The target was a nucleotide-binding universal stress protein of the UspA family, from Microbacteriaceae. Its site centered on a beta strand near the C-terminus, with a largely nonpolar helix face on one side and a loop and another helix on the other.

Target sequence: METHSSVSPPIVCGVDGSDESKRALHEAATLARALETRLEVVMAWQHSTSMYDAYFPAPEQSPKVVAYTTLQELVTAEFGQTVPDWVHLRAQAGHAGTVLVEAARDAAMLVIGSRGLSGLASPFLGSVSLYCATQAPCPVLVVRPDSGDAHRR

The starting design, a 70-residue minibinder: MEDLDPETRAIVRSLRRLKRGELPRYPGLDLIIYIDGSVEIVAPEDKARRIEEALRAGRVVIVQPARRRQ

Predicted complex (target, then binder):
Amino acid sequence: METHSSVSPPIVCGVDGSDESKRALHEAATLARALETRLEVVMAWQHSTSMYDAYFPAPEQSPKVVAYTTLQELVTAEFGQTVPDWVHLRAQAGHAGTVLVEAARDAAMLVIGSRGLSGLASPFLGSVSLYCATQAPCPVLVVRPDSGDAHRR
Amino acid sequence: MEDLDPETRAIVRSLRRLKRGELPRYPGLDLIIYIDGSVEIVAPEDKARRIEEALRAGRVVIVQPARRRQ
């Protein structure tokens, strides 16, 4: 019984705090429940060392703390204040595409949002999402834009 | 039915088909799997364009990266 549920491939969800990542998280949570596996919620963050970033000096909190806080807010919004034990949060330093592809190494599926721009204008597929869809070692679910904006009916 | 919406059920079904080898696979070509169960075989150089076209049409897509035959 050495290959048990503890080694089941997880669902990995990449988030950046956008509304699209909230929808991606919801879908990933639903999938993890359906597959009875873990959910890994991953957010990348980076140190700024560029001179261009010096023009925006208001570092009230480090990027790592901001990423962790954002993760907690997203997960609390999806699951409530008592987060299930099958949900794991990870704030990882690095380029978002690289972080997500590495996180997905043993995943059943990587779930990500699609766009970096609003509406139907290009690009619908942001550079991180394309990197993941090209480089991930597992199937990638790209959550469609505006899937939840039909509420006006 | 279960607590799953039809979209999630379709995604789970697609993953099962992939795991069971029930979808067409060609060396060096990617698969795009749509929520309605249809499958598109795509060359790597066309992948970004085809994914963007599907998203403009409001479709949910699963991308299965190409695997070598070995």

The structures here were all modeled, so every effect on binding should be read as a prediction, not a measurement.

The binder's third strand paired with the target's strand, V61 and V63 making backbone hydrogen bonds to target V142 and V140. Its first helix laid I11, V12 and L15 across target L31, L35 and M109, while its second helix reached target F124, L125 and L130. Each step mutated the baseline, the best binder design so far, and was compared with it.

The first step, L4I+I62A, came out behind in the prediction. Binder L4, in a loop, had rested on target A34, but isoleucine found no steady partner. In the third strand, alanine only grazed target M109, where I62 had packed. The salt bridge from binder E7 to target R144 also disappeared. Either mutation could have been responsible.

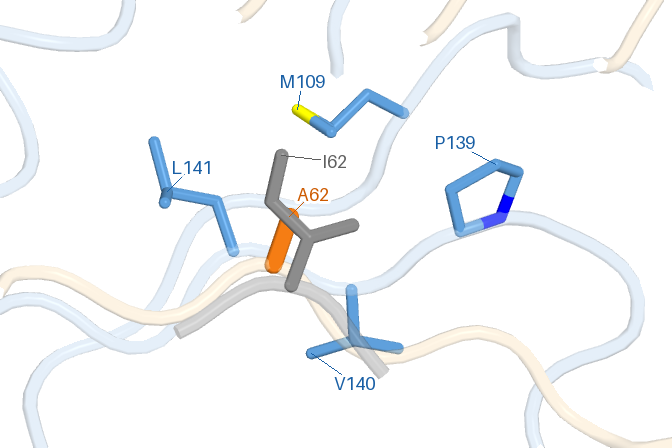
I62A near target M109, V140 and L141, with the old side chain in gray, the new one in orange and target residues in blue. The close-ups each come from a single predicted structure, whose polar contacts are dashed; the text goes by what most predictions agree on, which may be fewer bonds.

I11M+R67V was inferior by the score. Binder I11 had touched target L31, M109 and L141; the more flexible methionine let go of M109, and binder T8 lost its hydrogen bond to target E27. Loop position 67 had no steady contact either way, making I11M the likelier cause.

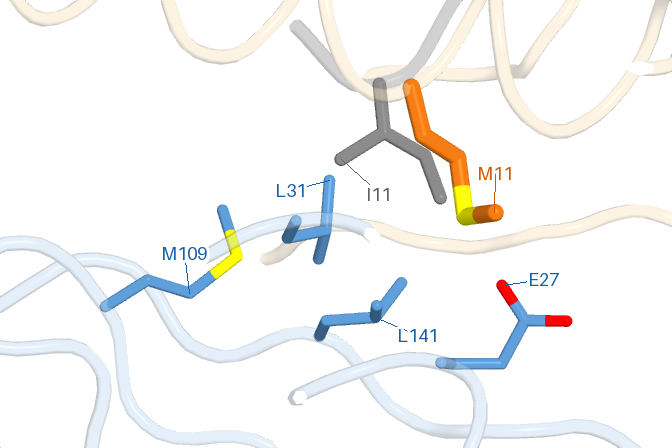
I11M among target E27, L31, M109 and L141.

R56K, in the second helix, came out level and was not kept. Lysine lay against target F124 as arginine had, suggesting that either long, positive side chain could cover the ring.

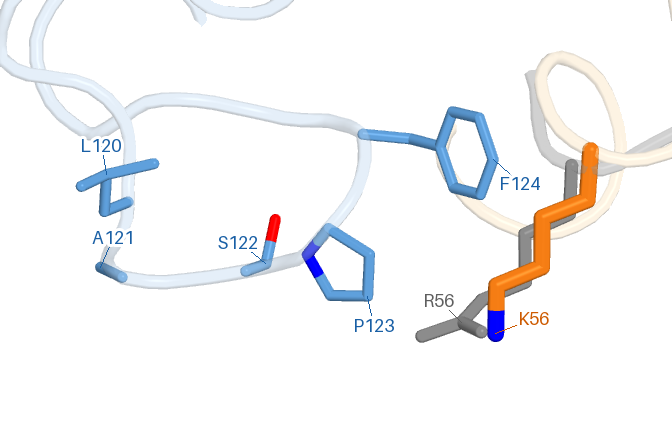
R56K beside the target loop from L120 to F124.

L55Y+Q64M was expected to be a weaker binder. In the second helix, tyrosine gave up leucine's contact with target V142 but hydrogen-bonded to target S114 and reached P123, L125 and P145. Binder position 64 only brushed target P139 before and after. The richer contacts did not explain the decline.

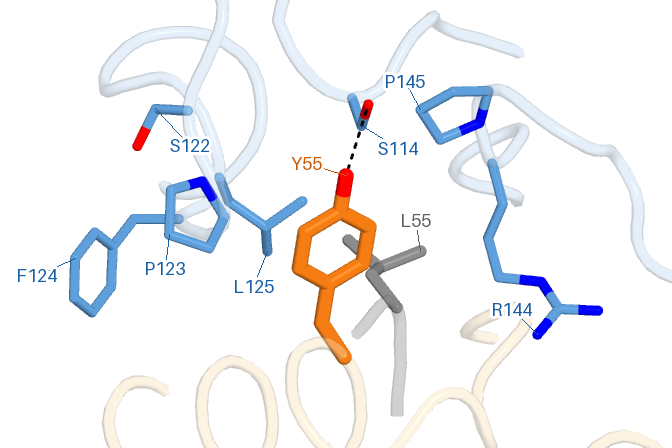
L55Y with target S114, P123, F124, L125, R144 and P145.

P65F+R67F came out behind. Binder P65, just past the pairing strand, had packed against target C138, whereas phenylalanine merely skimmed target T134 and A136. Binder F67 found no lasting partner. Two large rings thus added little packing, and proline's backbone restraint may have been missed.

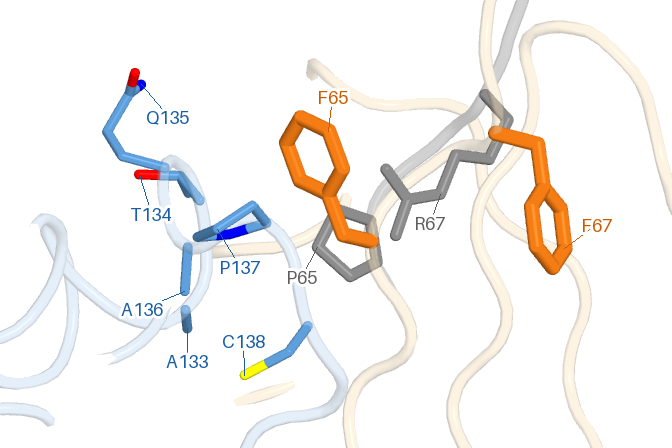
P65F+R67F near the target stretch from A133 to C138.

V63W proved inferior by the score. The binder kept its backbone hydrogen bond to target V140, but the neighboring one between binder V61 and target V142 was lost. The bulky indole probably disturbed the close approach that strand pairing requires.

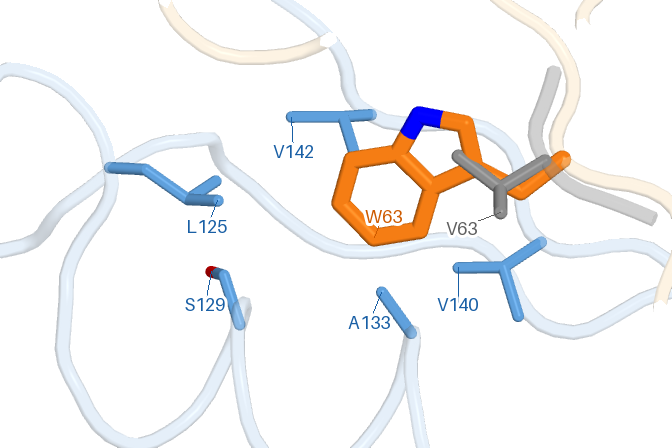
V63W with target L125, A133, V140 and V142.

With I11A+V61L, the prediction was for a weaker binder. Alanine still touched target L31 but could not reach M109 or L141. Binder L61 added packing against target V142, and the second helix's contacts shifted. The underfilled patch around binder position 11 was a plausible cause, though it was not isolated.

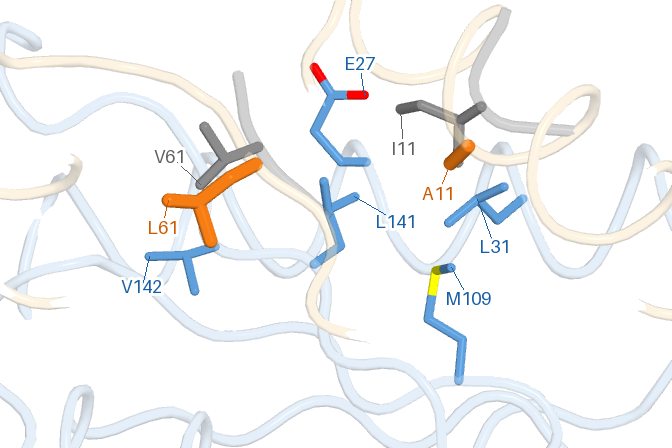
I11A+V61L with target L31, M109, L141 and V142.

L55Y alone scored about even with the baseline and was set aside. Tyrosine hydrogen-bonded to target S114 and the backbone of target S122, but left V142 and R144, and binder K47 lost its bond to target A133. Gains and losses may have canceled. This also pointed to Q64M, alone or in combination, as the liability in the earlier pair.

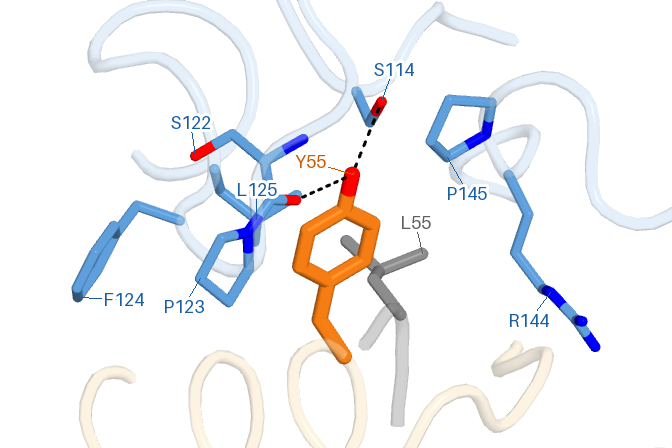
L55Y beside target S114, S122, F124 and L125.

V63I+P65W fell behind in the prediction. Isoleucine preserved the strand pairing and packed against target A133 and V140. Tryptophan traded target C138 for T134 and Q135, plus a hydrogen bond to the backbone of target A136. Binder E7 lost its salt bridge to target R144, which may have mattered, but the local contacts gave no clear explanation.

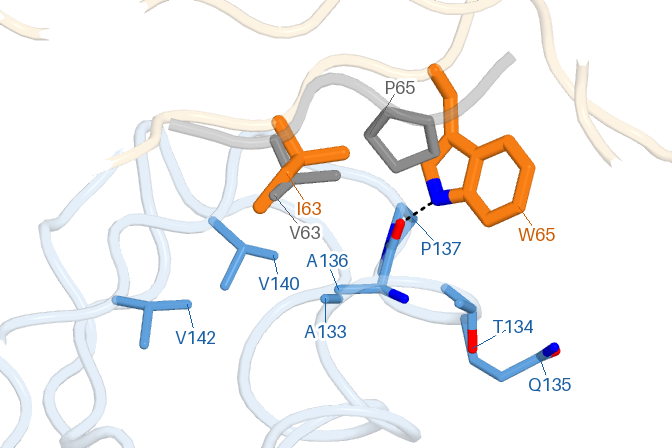
V63I+P65W with target A133, T134, Q135, A136 and V140.

V12I+R59E came out ahead and became the baseline. Binder V12 had packed against target L35 alone, while isoleucine, one carbon larger, spanned both L31 and L35. That looked like a better fill of the nonpolar helix face. Loop position 59 only grazed target R144 with either charge, and binder V60 gained contact with target L141. This step alone could not separate the two mutations.

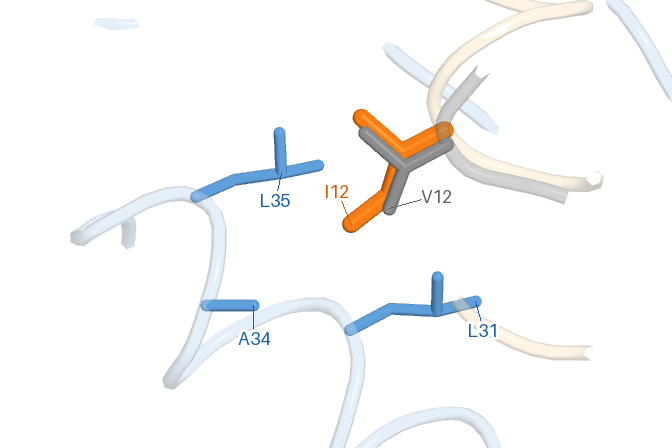
V12I facing target L31, A34 and L35.

On that background, I11M+R56L was expected to bind more weakly. Methionine held on to target E27 and L141 but lost L31 and M109, and binder I12 slipped off target L35. Binder L56 no longer covered target F124. Both helices had given up packing, so either could have contributed.

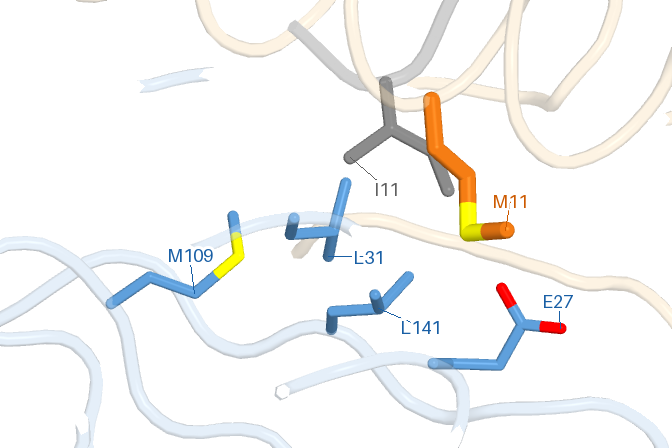
I11M with target E27, L31, M109 and L141.

A57S made no real difference to the score and was not carried forward. Neither residue at this second-helix position touched the target steadily, which probably explained the tolerance.

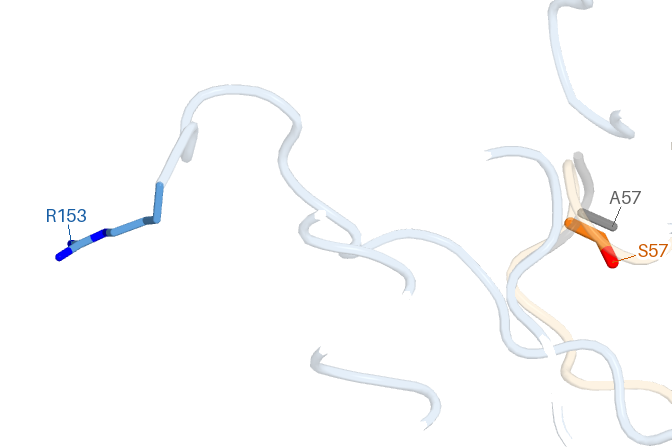
A57S shown with target R153.

L15R+Q64M came out far behind, and the binder could no longer be placed on the target with confidence. Binder L15 had sat against target M109 and P139, a nonpolar surface with little to offer a charged arginine. That mismatch was the likeliest cause, although Q64M was already under suspicion and there were no reliable new contacts to inspect.

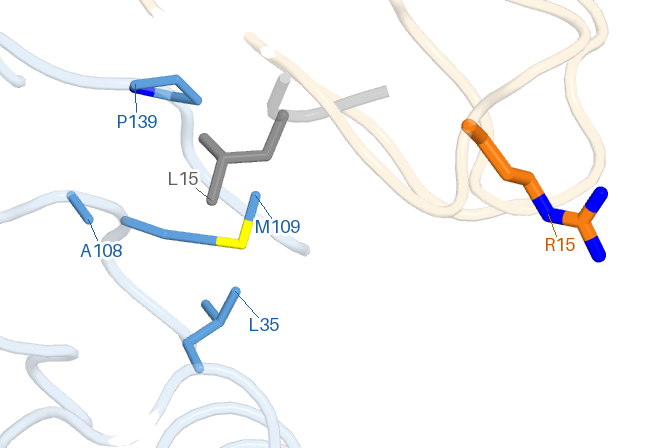
L15R, with the variant laid onto the earlier design's pose, near target L35, A108, M109 and P139.

V63F was inferior by the score. Like valine in this baseline, phenylalanine touched target A133 and bonded to the backbone of target V140. Nearby contacts rearranged, however: binder I51 moved from target L125 to A133, and binder V60 left target L141. As with tryptophan, the ring seemed to fit only by unsettling its neighbors.

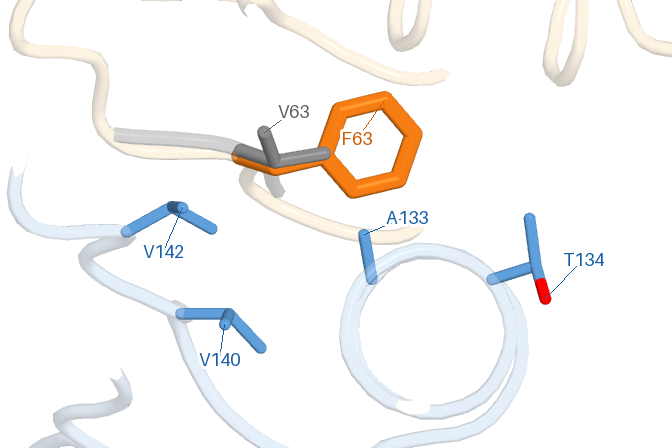
V63F near target A133, T134, V140 and V142.

E52Q tied with the baseline, which stayed in place. In the second helix, glutamate had rested on target P123, while glutamine only brushed target L130. Neither the charge nor that particular contact appeared essential.

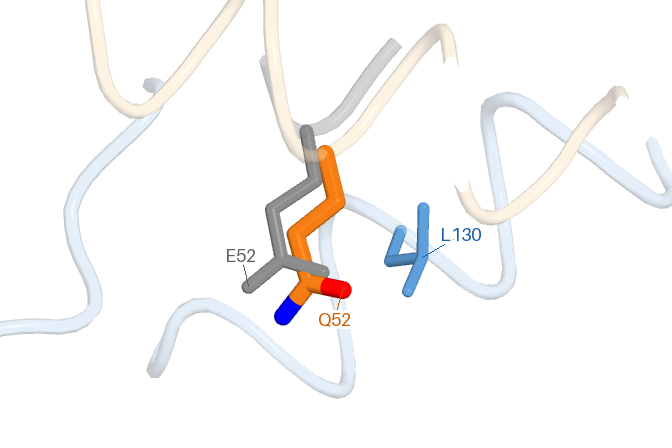
E52Q near target L130, with the old binder laid onto the new pose.

I51L+E52I was expected to be a far weaker binder. Leucine still packed against target L125, while binder position 52 lost target P123 and scarcely reached L125. Since E52Q had shed the same contact harmlessly, the contacts did not account for so large a drop. Altered shape at position 51 or lost polarity at 52 might have been involved.

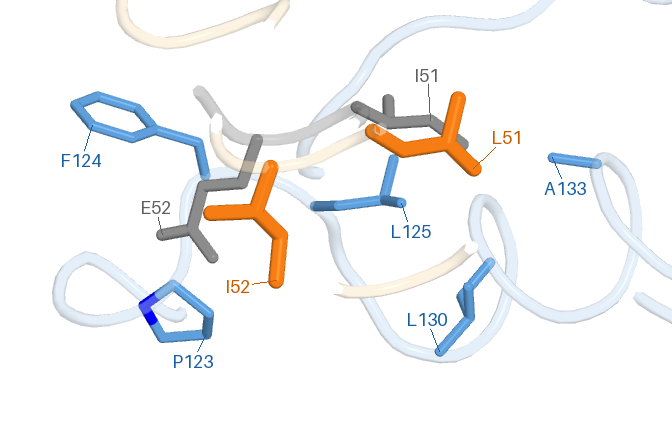
I51L+E52I with target P123, F124, L125, L130 and A133.

K19Q+K47G was superior by the score, and both mutations joined the baseline. Position 19, in the first helix, had no steady target contact in either form. Glycine in the second helix removed the hydrogen bond from binder K47 to the backbone of target A133. No new contact explained the gain; removing two positive charges may have helped, but neither mutation was tested alone.

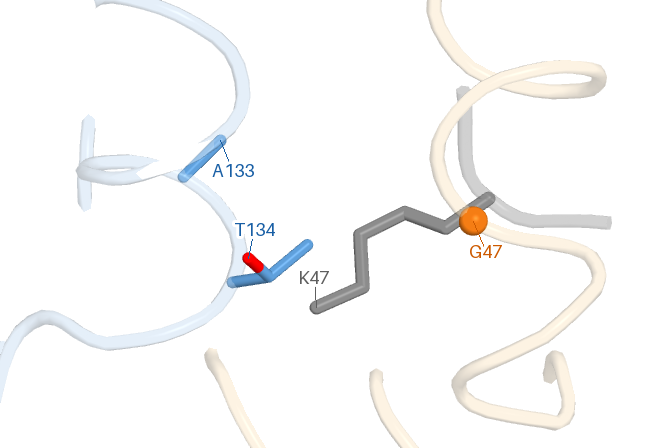
K47G beside target A133 and T134.

V60S came out ahead in the prediction and was carried forward. In the loop leading into the pairing strand, valine had leaned on target R144. Serine instead hydrogen-bonded to that residue's backbone and packed against target V143. Binder G58 lost its own bond to target R144, while binder L55 gained contact with target S114. A small polar side chain plausibly suited the exposed backbone at the end of the target strand.

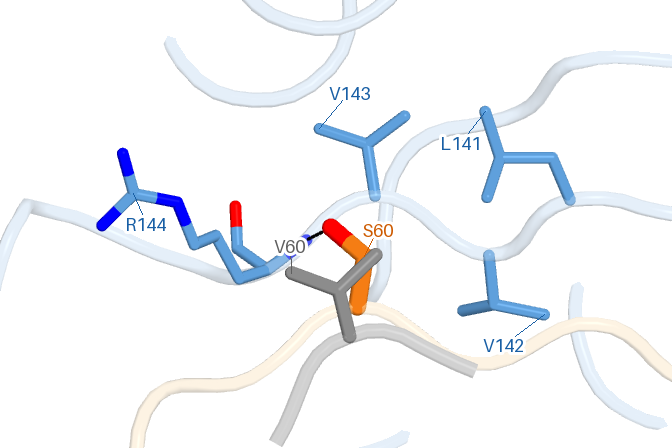
V60S along target L141, V142, V143 and R144.

E59R, restoring the starting residue, left the score about unchanged and was not adopted. Both side chains made only glancing contact with target R144. This indifference to charge suggested that V12I had supplied the earlier gain from V12I+R59E.

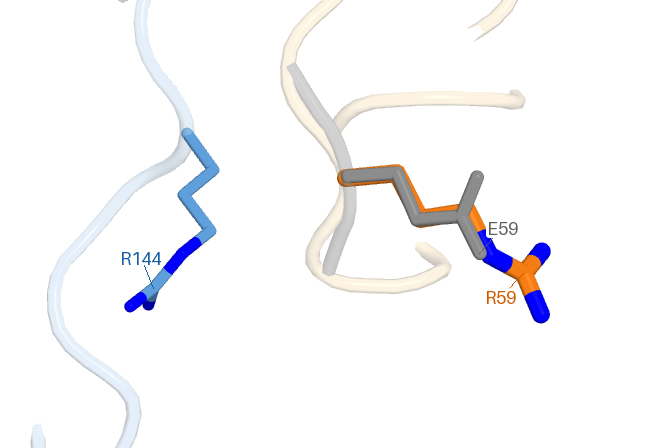
E59R next to target R144.

The best design overall carried V12I+K19Q+K47G+R59E+V60S. It came out far ahead of the start, with a confidently predicted interface.

Its sequence: MEDLDPETRAIIRSLRRLQRGELPRYPGLDLIIYIDGSVEIVAPEDGARRIEEALRAGESVIVQPARRRQ

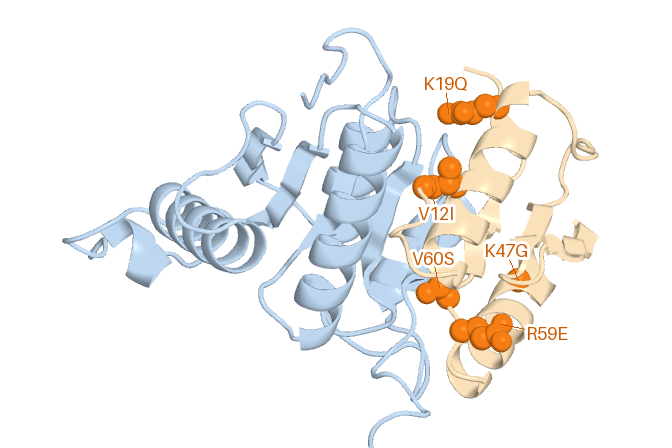
The whole final complex, with the target in pale blue, the binder in pale orange and the side chains that differ from the start as orange spheres.

For this target, the predictions favored a paired strand with a helix packed on each side. Binder V61 and V63 supplied the backbone bonds to target V142 and V140, I62 covered target M109, and a small hydrogen-bonding serine at position 60 met the backbone of target R144. On the first helix, they favored branched nonpolar side chains: isoleucine at 11 and 12 and leucine at 15, against target L31, L35, M109 and L141. On the second, binder I51 rested on target L125, while position 55 accepted leucine or tyrosine, 56 arginine or lysine, and 52 glutamate or glutamine. The binder's lysines at 19 and 47 were dispensable as a pair.

The clearest thing to avoid was an aromatic ring at binder position 63. With less certainty, because the mutations came in pairs, the predictions also disfavored a charge at 15, alanine at 11 or 62, methionine at 11 or 64, a large ring in place of P65, and I51L together with E52I.